# Binder mutations against a RimI-like acetylase

The target is a ribosomal protein S18 acetylase RimI-like enzyme.

Target sequence: MIRPLDLTDRALAERLLQIQHAAYAVEAELIGFDGIPPLQEDLAGLMASKEHWLGRYEDEQLVGAVAYELPDADTVEISRLIVDPAYAGRGHGKALLDHLDQLEPRRFSLVSTGTANGPAVTLYTSRGYTPTDRLEIAPGVYLTQFSRAS

Starting minibinder sequence: EPLSVPEMRARVAAVLRNRALSLEEMAREVHRIILASEMLPAFGGDQAFELIRALAEARDEPGFEERFLARLERAYRLLWRMQ

Computed backbone of the complex, before any changes:
């Protein structure tokens, strides 16, 4: 089940923060860089988020989420796609992206990830995203920006 | 109180223009300013310091200050949108 998240609900925000920290800790290890802003975010920062959030539930448990923005009428920008590592490999990331594609069918979709994050790179390329830019953020550590035109 | 992004930019620009600093001294001062700013602690970590030093090698090229500052701001934005 996928539904919008109301981050004014503190208990929900606490669970989302737990997922966010756990998911970004895995990415930090994969890319060899732990200076990832969402990994440092606290509850107040997350509850103040201006992004749109969709949550993935197994039964009554939040297990993943996607955050996105609509910078213009033609574009959806995915800013965070997070799945509780305990629920990894079960298609939750794909399910969130499928739902977002139906909800916000924009001409362009943008996302970024660490270049060394093999699972994320595979997920996006398998969905028709192609690299548009690459930025070195530390010696030997890169981010790849992806886009998809529909 | 942490430096705002405009305050950080101004102080970094002043350091980049200071020709009396060696590349190492410049990189250390820029790193210190970033650590004191609202920009994220991660961008001021040891890995970020090494990137700052490597970028400083281009300080004599036209437009360096603007490209350096733009690079910092772009990295900050992309790090928030990672994953």
């Amino acid at each position: 089940m996928i539904r919008p998240l109301d981050l004014t609900d503190r208990a929900l925000a606490e669970r989302l923060l737990q997922i966010q920290h756990a998911a970004y800790a895995v990415e930090a290890e994969l890319i060899g860089f732990d200076g990832i802003p969402p990994l440092q975010e606290d509850l107040a920062g997350l509850m103040a988020s201006k992004e749109h959030w969709l949550g993935r539930y197994e039964d009554e448990q939040l297990v993943g989420a996607v955050a996105y923005e609509l910078p213009d009428a033609d574009t959806v920008e995915i800013s965070r796609l997070i799945v509780d590592p305990a629920y990894a490999g079960r298609g939750h990331g794909k399910a969130l992206l499928d739902h977002l594609d139906q909800l916000e069918p924009r001409r362009f979709s943008l996302v970024s990830t660490g270049t060394a994050n093999g699972p994320a790179v595979t997920l996006y390329t398998s969905r028709g995203y192609t690299p548009t830019d690459r930025l070195e953020i530390a010696p030997g550590v890169y981010l790849t920006q992806f886009s998809r035109a529909s | 109180e942490p430096l705002s992004v405009p305050e950080m930019r101004a102080r970094v620009a002043a350091v980049l223009r200071n020709r009396a600093l060696s590349l190492e001294e410049m990189a250390r001062e820029v790193h210190r300013i970033i650590l004191a700013s609202e920009m994220l602690p991660a961008f001021g970590g040891d890995q970020a310091f090494e990137l700052i030093r490597a970028l400083a090698e281009a300080r004599d090229e036209p437009g360096f200050e603007e490209r350096f500052l733009a690079r910092l701001e772009r990295a900050y934005r992309l790090l928030w949108r990672m994953q």

All structures and effects described here are model predictions, and none has been checked by experiment.

## The binder's fourth helix

What do Ala48Leu and Glu50Arg do to the starting design, our first baseline? Its placement on the target is uncertain, so neither original residue has known partners. The pair is predicted to impair binding and is dropped. The variant cannot be placed reliably either, leaving no contacts to explain the result.

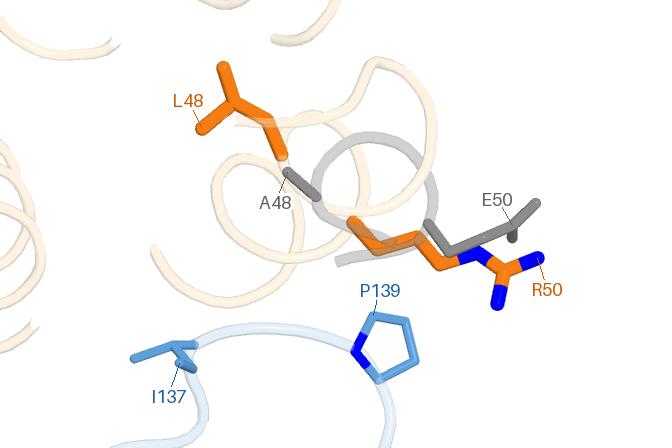
Ala48Leu and Glu50Arg near target Ile137 and Pro139, with old side chains gray, new ones orange and target residues blue. Here and below, any dashes link polar atoms that lie close in one sampled model; a bond that most other predictions lack is treated as absent in the text.

How do Leu51Phe and Ala54Met fare in the same helix? Again, the old residues have no dependable contacts. This pair is predicted to improve binding and becomes the baseline. A defined complex emerges, with Phe51 against target Ile137 and Ala138, and Met54 against target Glu136. Larger nonpolar side chains probably cover this stretch better, though the trial cannot divide the credit.

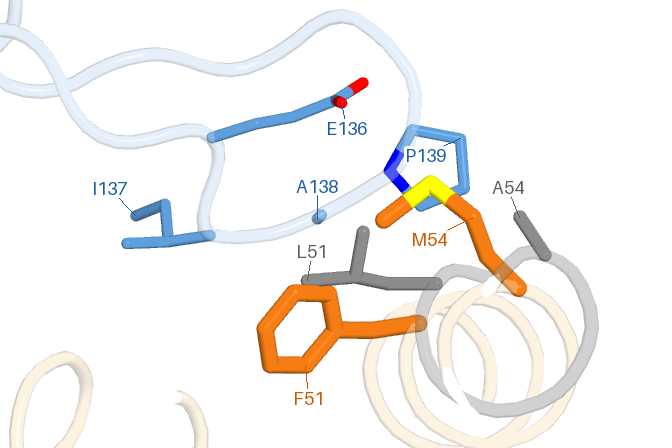
Leu51Phe and Ala54Met with target Glu136, Ile137, Ala138 and Pro139.

## The fifth helix and its neighbour

What follows from Leu78Asn? Binder Leu78 nestles against target Leu135, Leu143 and Gln145. The predicted effect is strongly negative, so leucine stays. The model no longer settles on a binding position. Asparagine is near leucine in size but polar, which suggests that the two target leucines need a well-fitting hydrophobic partner.

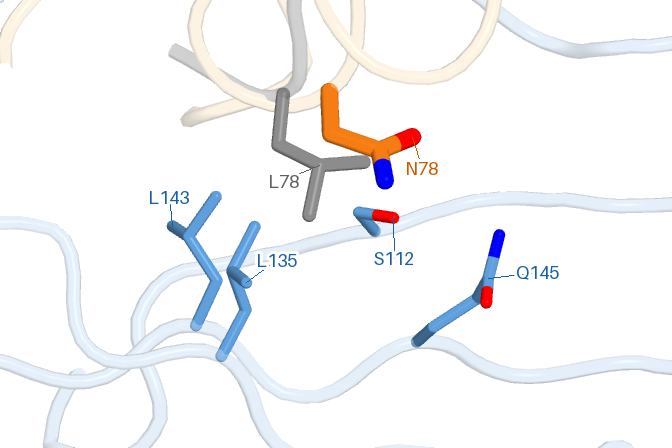
Leu78Asn with target Ser112, Leu135, Leu143 and Gln145.

What about Phe51Asp with Trp80Phe? Binder Phe51 lies on target Ile137 and Ala138, while binder Trp80 meets target Pro37, Pro38 and Glu41. The variant comes out far behind in the prediction and is discarded. Its placement is uncertain. Aspartate would put charge on a nonpolar patch, and phenylalanine offers the prolines less ring surface; either could be responsible.

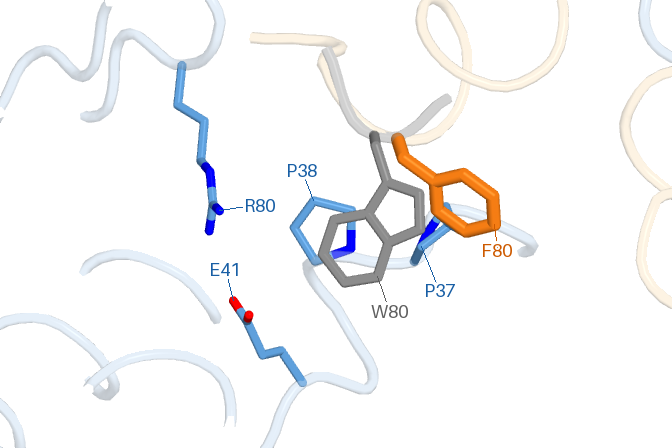
Trp80Phe with target Pro37, Pro38, Glu41 and Arg80.

How does the design respond to Arg71Glu and Ala75Phe? Binder Arg71 only grazes target Glu136, and binder Ala75 sits against target Ile137. Together the mutations are predicted to be highly deleterious, and neither is kept. No reliable complex remains. Glutamate may repel Glu136, or the phenyl ring may need more room than alanine leaves.

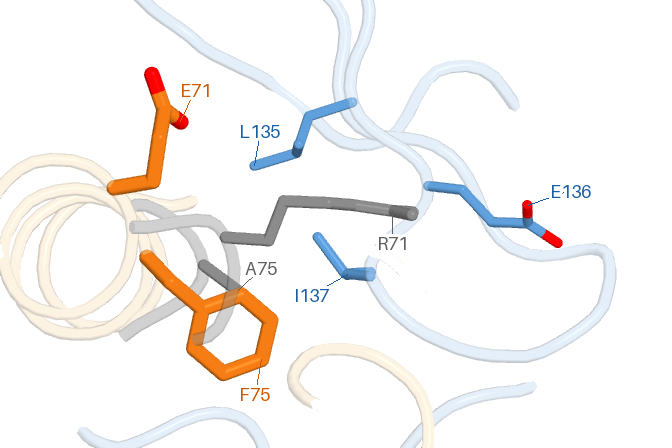
Arg71Glu and Ala75Phe with target Leu135, Glu136 and Ile137.

What is the effect of Gln47Leu, in the fourth helix? Binder Gln47 hydrogen-bonds to the backbone of target Gly32 and leans on target Phe33. The mutation is predicted to impair binding, so glutamine remains. The variant has no well-defined docking position. Leucine could suit a phenyl ring but cannot hydrogen-bond through its side chain, so the link to Gly32 probably matters.

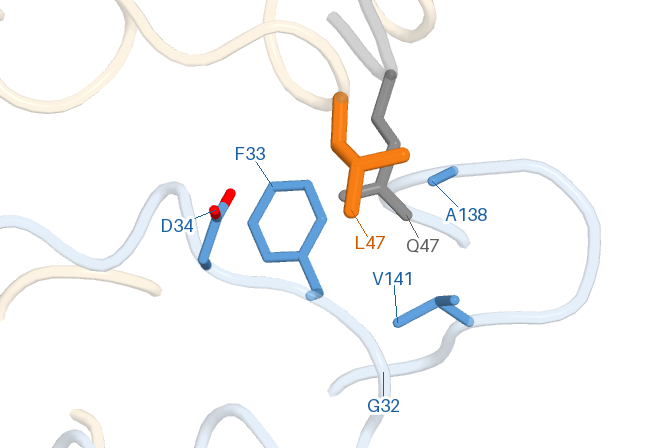
Gln47Leu with target Gly32, Phe33 and Asp34.

Where do Leu78Arg and Met82Ala leave the design? Binder Leu78 covers target Leu135, Leu143 and Gln145. Met82, in the binder's tail, touches target Glu27, Ile36, Thr113 and Leu143, and its backbone bonds to target Tyr24. The prediction puts this variant far behind, and it is set aside. The model cannot place it with confidence. Arginine brings charge to a hydrophobic patch while alanine removes most of methionine's reach, so both plausibly cost nonpolar contact.

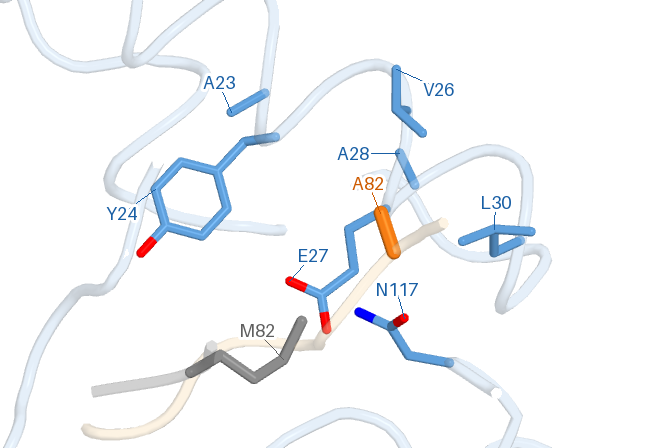
Met82Ala, with the variant superimposed on the baseline's pose, near target Tyr24, Glu27 and Ala28.

What happens with Glu50Asn and Arg81Tyr? Binder Glu50 rests on target Pro139. Binder Arg81 forms salt bridges with target Glu69 and Glu77 and touches target Ser79. A large negative effect is predicted, and the baseline stands. The binder's position becomes uncertain. A bulky, neutral ring may suit the acidic patch poorly, although the mutation at 50 could also contribute.

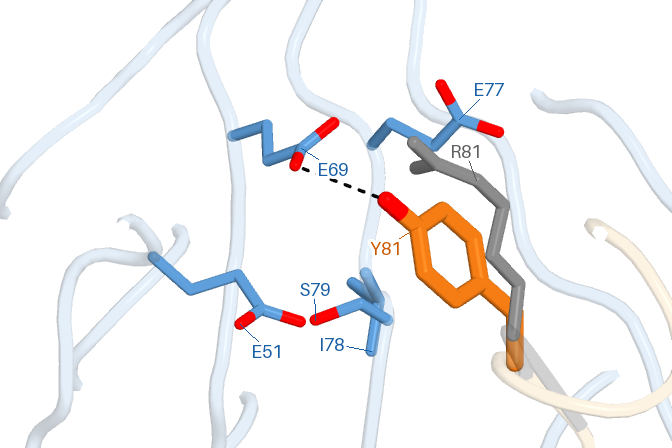
Arg81Tyr with target Glu69, Glu77 and Ser79.

## The C-terminal tail and the helix leading into it

What does Gln83Asn do at the binder's tip? Gln83 touches target Tyr24 and Leu81, and hydrogen-bonds to the Leu81 backbone. Its own backbone bonds to target Ser112 and Tyr124. The mutation is predicted to be beneficial and joins the baseline.

Asn83 hydrogen-bonds to the backbones of target Ile78, Arg80, Leu81 and Ser112, and fits against target Arg80, Leu81, Val111 and Tyr124. Its main chain keeps the Ser112 bond and now bonds to target Thr113. Being a carbon shorter apparently positions the amide better among the target's strands.

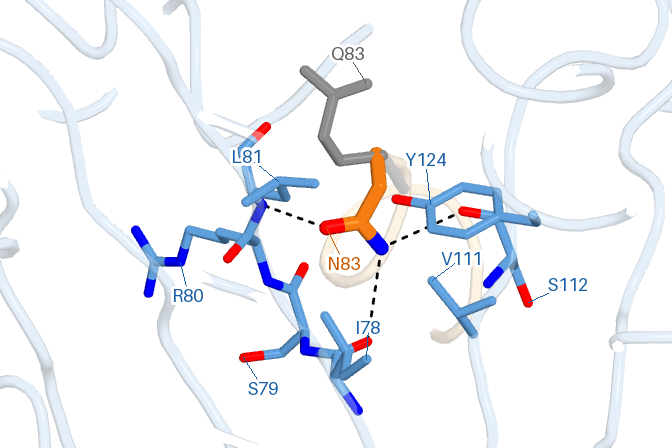
Gln83Asn with target Ile78, Arg80, Leu81, Val111, Ser112 and Tyr124.

How do Arg81Tyr and Met82Trp fare together? Binder Arg81 still pairs with target Glu69 and Glu77, and binder Met82 lies among target Glu27, Ile31, Ile36, Thr113 and Leu143. The combination is predicted to impair binding severely and is dropped. It yields no dependable complex. Tyrosine again removes the charge, and rigid tryptophan may not fit where flexible methionine does.

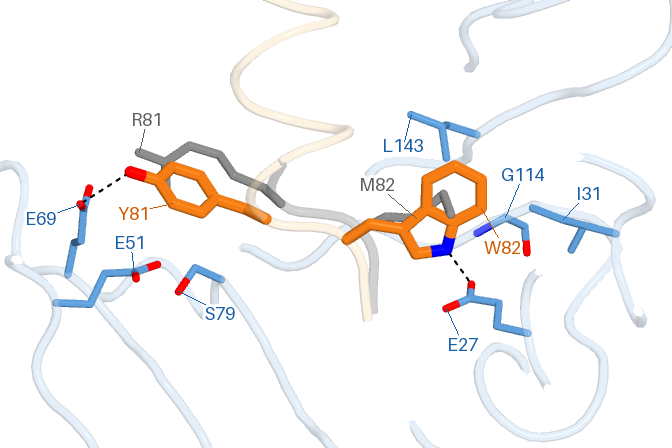
Arg81Tyr and Met82Trp with target Glu27, Ile31, Glu69, Ser79 and Leu143.

What comes of Ala75Leu with Leu78Phe? Binder Ala75 faces target Ile137, and binder Leu78 contacts target Leu135, Leu143 and Gln145. The predicted effect is sharply negative, so both original residues stay. The docking arrangement is unresolved. Both replacements are hydrophobic but larger, which suggests crowding at one site or both.

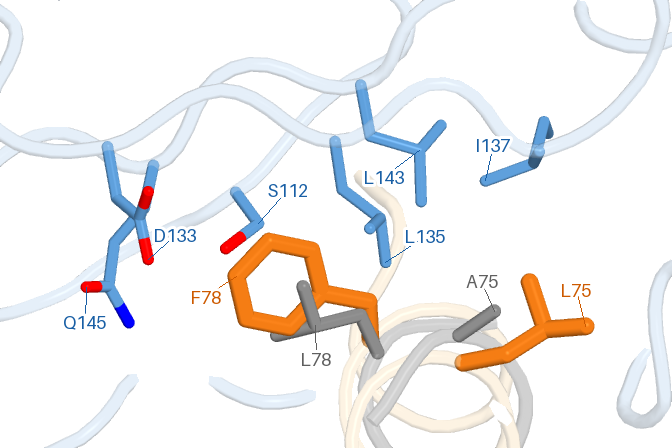
Ala75Leu and Leu78Phe with target Leu135, Ile137, Leu143 and Gln145.

## In and around the contact face

What does Leu23Ile do in the second helix? Binder Leu23 has no lasting contact with the target. The mutation is predicted to be neutral and is not adopted. Isoleucine also stays clear of the target, consistent with the lack of effect, although binder Leu79 loses its contact with target Ile137.

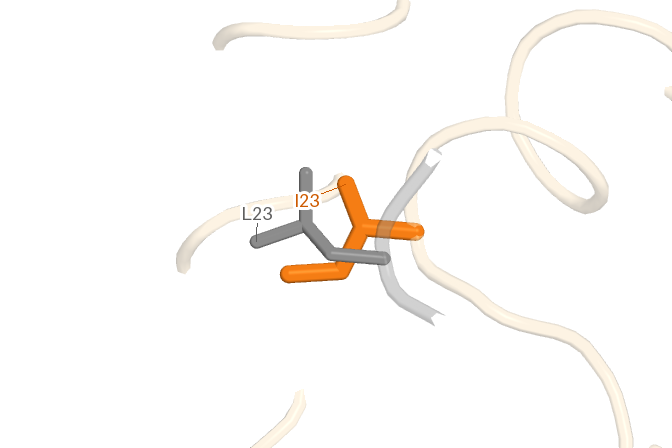
Leu23Ile, with no target residue near enough to draw.

What if Phe51Leu, Arg74Lys and Leu79Ile come together? Binder Phe51 covers target Ile137 and Ala138. Binder Arg74 forms a salt bridge with target Asp133, hydrogen-bonds to Gln145 and touches Leu135. Binder Leu79 meets target Phe33, Pro37, Ile137 and Leu143. The variant comes out behind in the prediction and is not kept.

Lys74 preserves arginine's contacts, but Leu51 loses Ala138 and Ile79 loses Leu143. Binder Pro41 and Ala42 also leave the target, while binder Arg71 gains target Leu135. Thinner nonpolar packing is the likely cost, though no single mutation can be blamed.

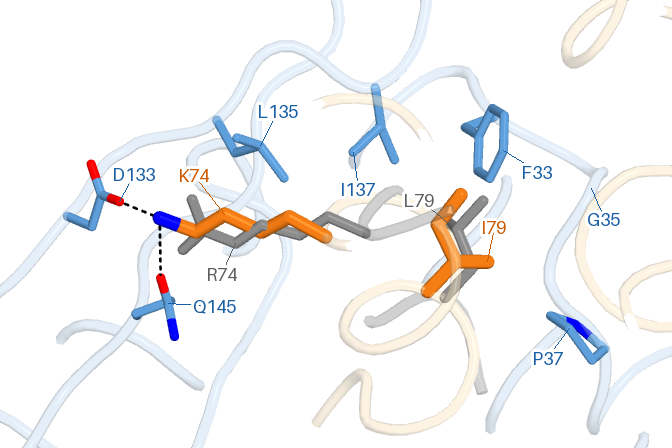
Arg74Lys and Leu79Ile with target Phe33, Pro37, Asp133, Leu135, Ile137 and Gln145.

How do Arg81Asn and Asn83Glu affect the design? Binder Arg81 bridges target Glu69 and Glu77, while binder Asn83 bonds to the backbone of the target's strands. The pair is predicted to be deleterious, and the baseline is unchanged.

Asn81 touches only target Ser79. Glu83 retains the packing and the main-chain bond to target Ser112, and bonds to target Thr113, but loses the side-chain bonds to the target backbone. These polar losses probably explain the decline. Since the complex remains defined, lost charge alone may not account for the earlier Arg81Tyr results.

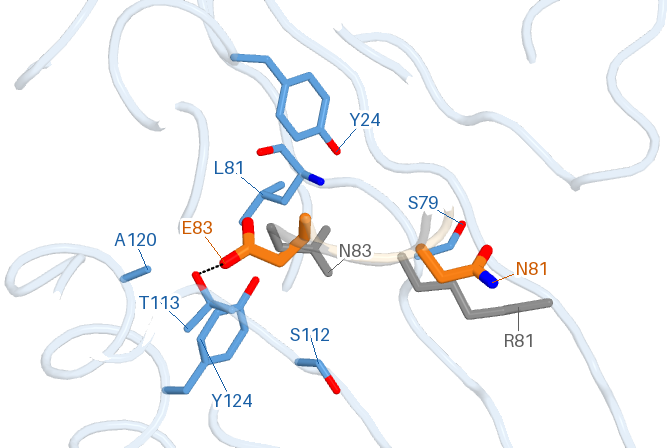
Arg81Asn and Asn83Glu with target Ser79, Leu81, Ser112, Thr113 and Tyr124.

What results from Pro41Val, Phe43Tyr and Arg74Glu? In the third helix, binder Pro41 touches target Pro37 and Gln40, while Phe43 has no persistent partner. Binder Arg74 engages target Asp133, Leu135 and Gln145. The prediction is essentially unchanged, and the baseline stays. Val41 keeps proline's contacts, Tyr43 finds none, and Glu74 retains only Leu135. Either the salt bridge matters little or the other mutations offset its loss.

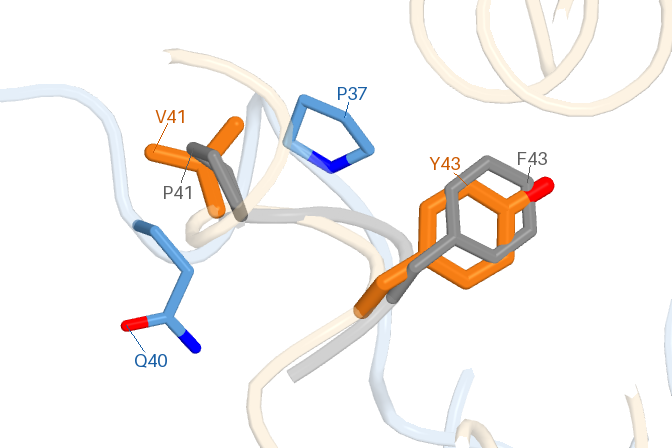
Pro41Val and Phe43Tyr with target Pro37 and Gln40.

What do Ala48Gly and Phe68Met do, in the fourth and fifth helices? Neither original residue consistently touches the target. The pair is predicted to improve binding greatly and becomes the baseline.

The new residues make no regular target contact either. Elsewhere, binder Met54 gains target Pro139, and binder Arg71 gains target Leu135 and a hydrogen bond to the Glu136 backbone; binder Leu79 loses target Ile137. The helices may settle differently, but the contacts do not clearly explain so large a gain.

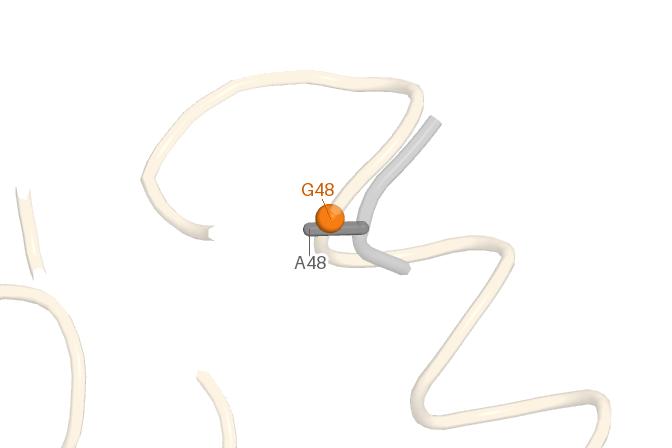
Ala48Gly and Phe68Met are the mutations here, with Ala48Gly shown and no target residue near enough to draw.

How do Leu23Ile, Pro41Val and Phe43Tyr fare on this baseline? Binder Leu23 is away from the target, and binder Phe43 just brushes target Ile137. Binder Pro41 touches target Pro37 and Gln40, with a backbone hydrogen bond to the latter. The predicted effect is positive, and all three are kept.

Ile23 makes no lasting contact, and Val41 keeps the packing without the hydrogen bond. Tyr43 now lies against target Phe33 and bonds to the target's Ile137 backbone. Binder Phe51 adds target Glu136 and Pro139, and binder Leu79 trades target Leu143 for Ile137. Binder Ala42 loses target Pro37, and binder Arg77 loses a salt bridge with target Glu77. Tyrosine's hydroxyl plausibly helps, but these mutations appeared in neutral trials earlier, so the benefit seems to depend on context.

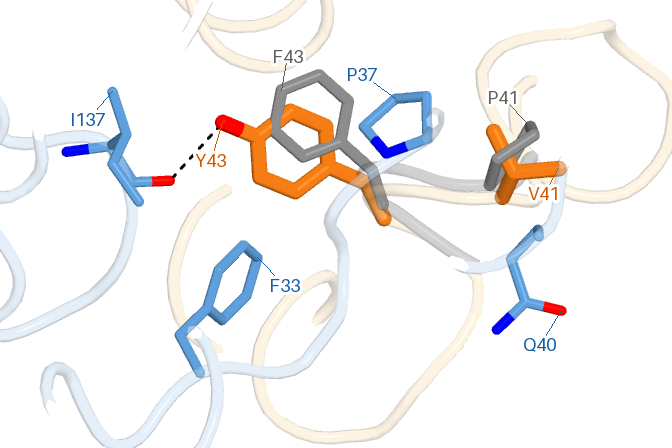
Pro41Val and Phe43Tyr with target Phe33, Pro37, Gln40 and Ile137.

## The whole interface

The best design carries Leu23Ile, Pro41Val, Phe43Tyr, Ala48Gly, Leu51Phe, Ala54Met, Phe68Met and Gln83Asn. It comes out far ahead of the start in the prediction, with a confidently modelled interface.

Final sequence: EPLSVPEMRARVAAVLRNRALSIEEMAREVHRIILASEMLVAYGGDQGFEFIRMLAEARDEPGFEERMLARLERAYRLLWRMN

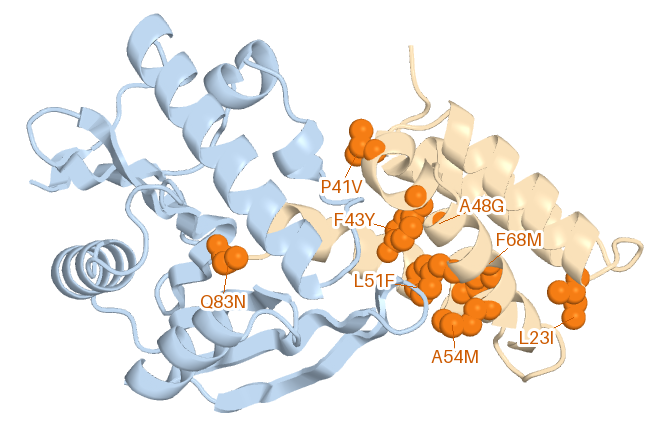
The final complex, with the target pale blue, the binder pale orange and side chains that differ from the start as orange spheres.

The predictions favor closely fitted nonpolar side chains. Binder Phe51 and Met54 cover the target from Glu136 to Pro139, small Ala75 faces target Ile137, and Leu78 meets target Leu143. Binder Leu79 and Trp80 lie by target Pro37, and flexible Met82 reaches target Ile31 and Ile36.

They also favor polar groups that meet the target's backbone: a short amide at binder position 83, glutamine at 47 and, less certainly, tyrosine at 43. Binder Arg81 complements target Glu69 and Glu77, while position 74 appears more tolerant. Away from the interface, Gly48 and Met68 are favored as a pair.

The predictions argue most directly against asparagine at binder position 78 and leucine at 47. Combined mutations also suggest avoiding charge at 51, 78 or 83, extra bulk at 75 or 78, tyrosine at 81, and a much smaller or larger residue at 82.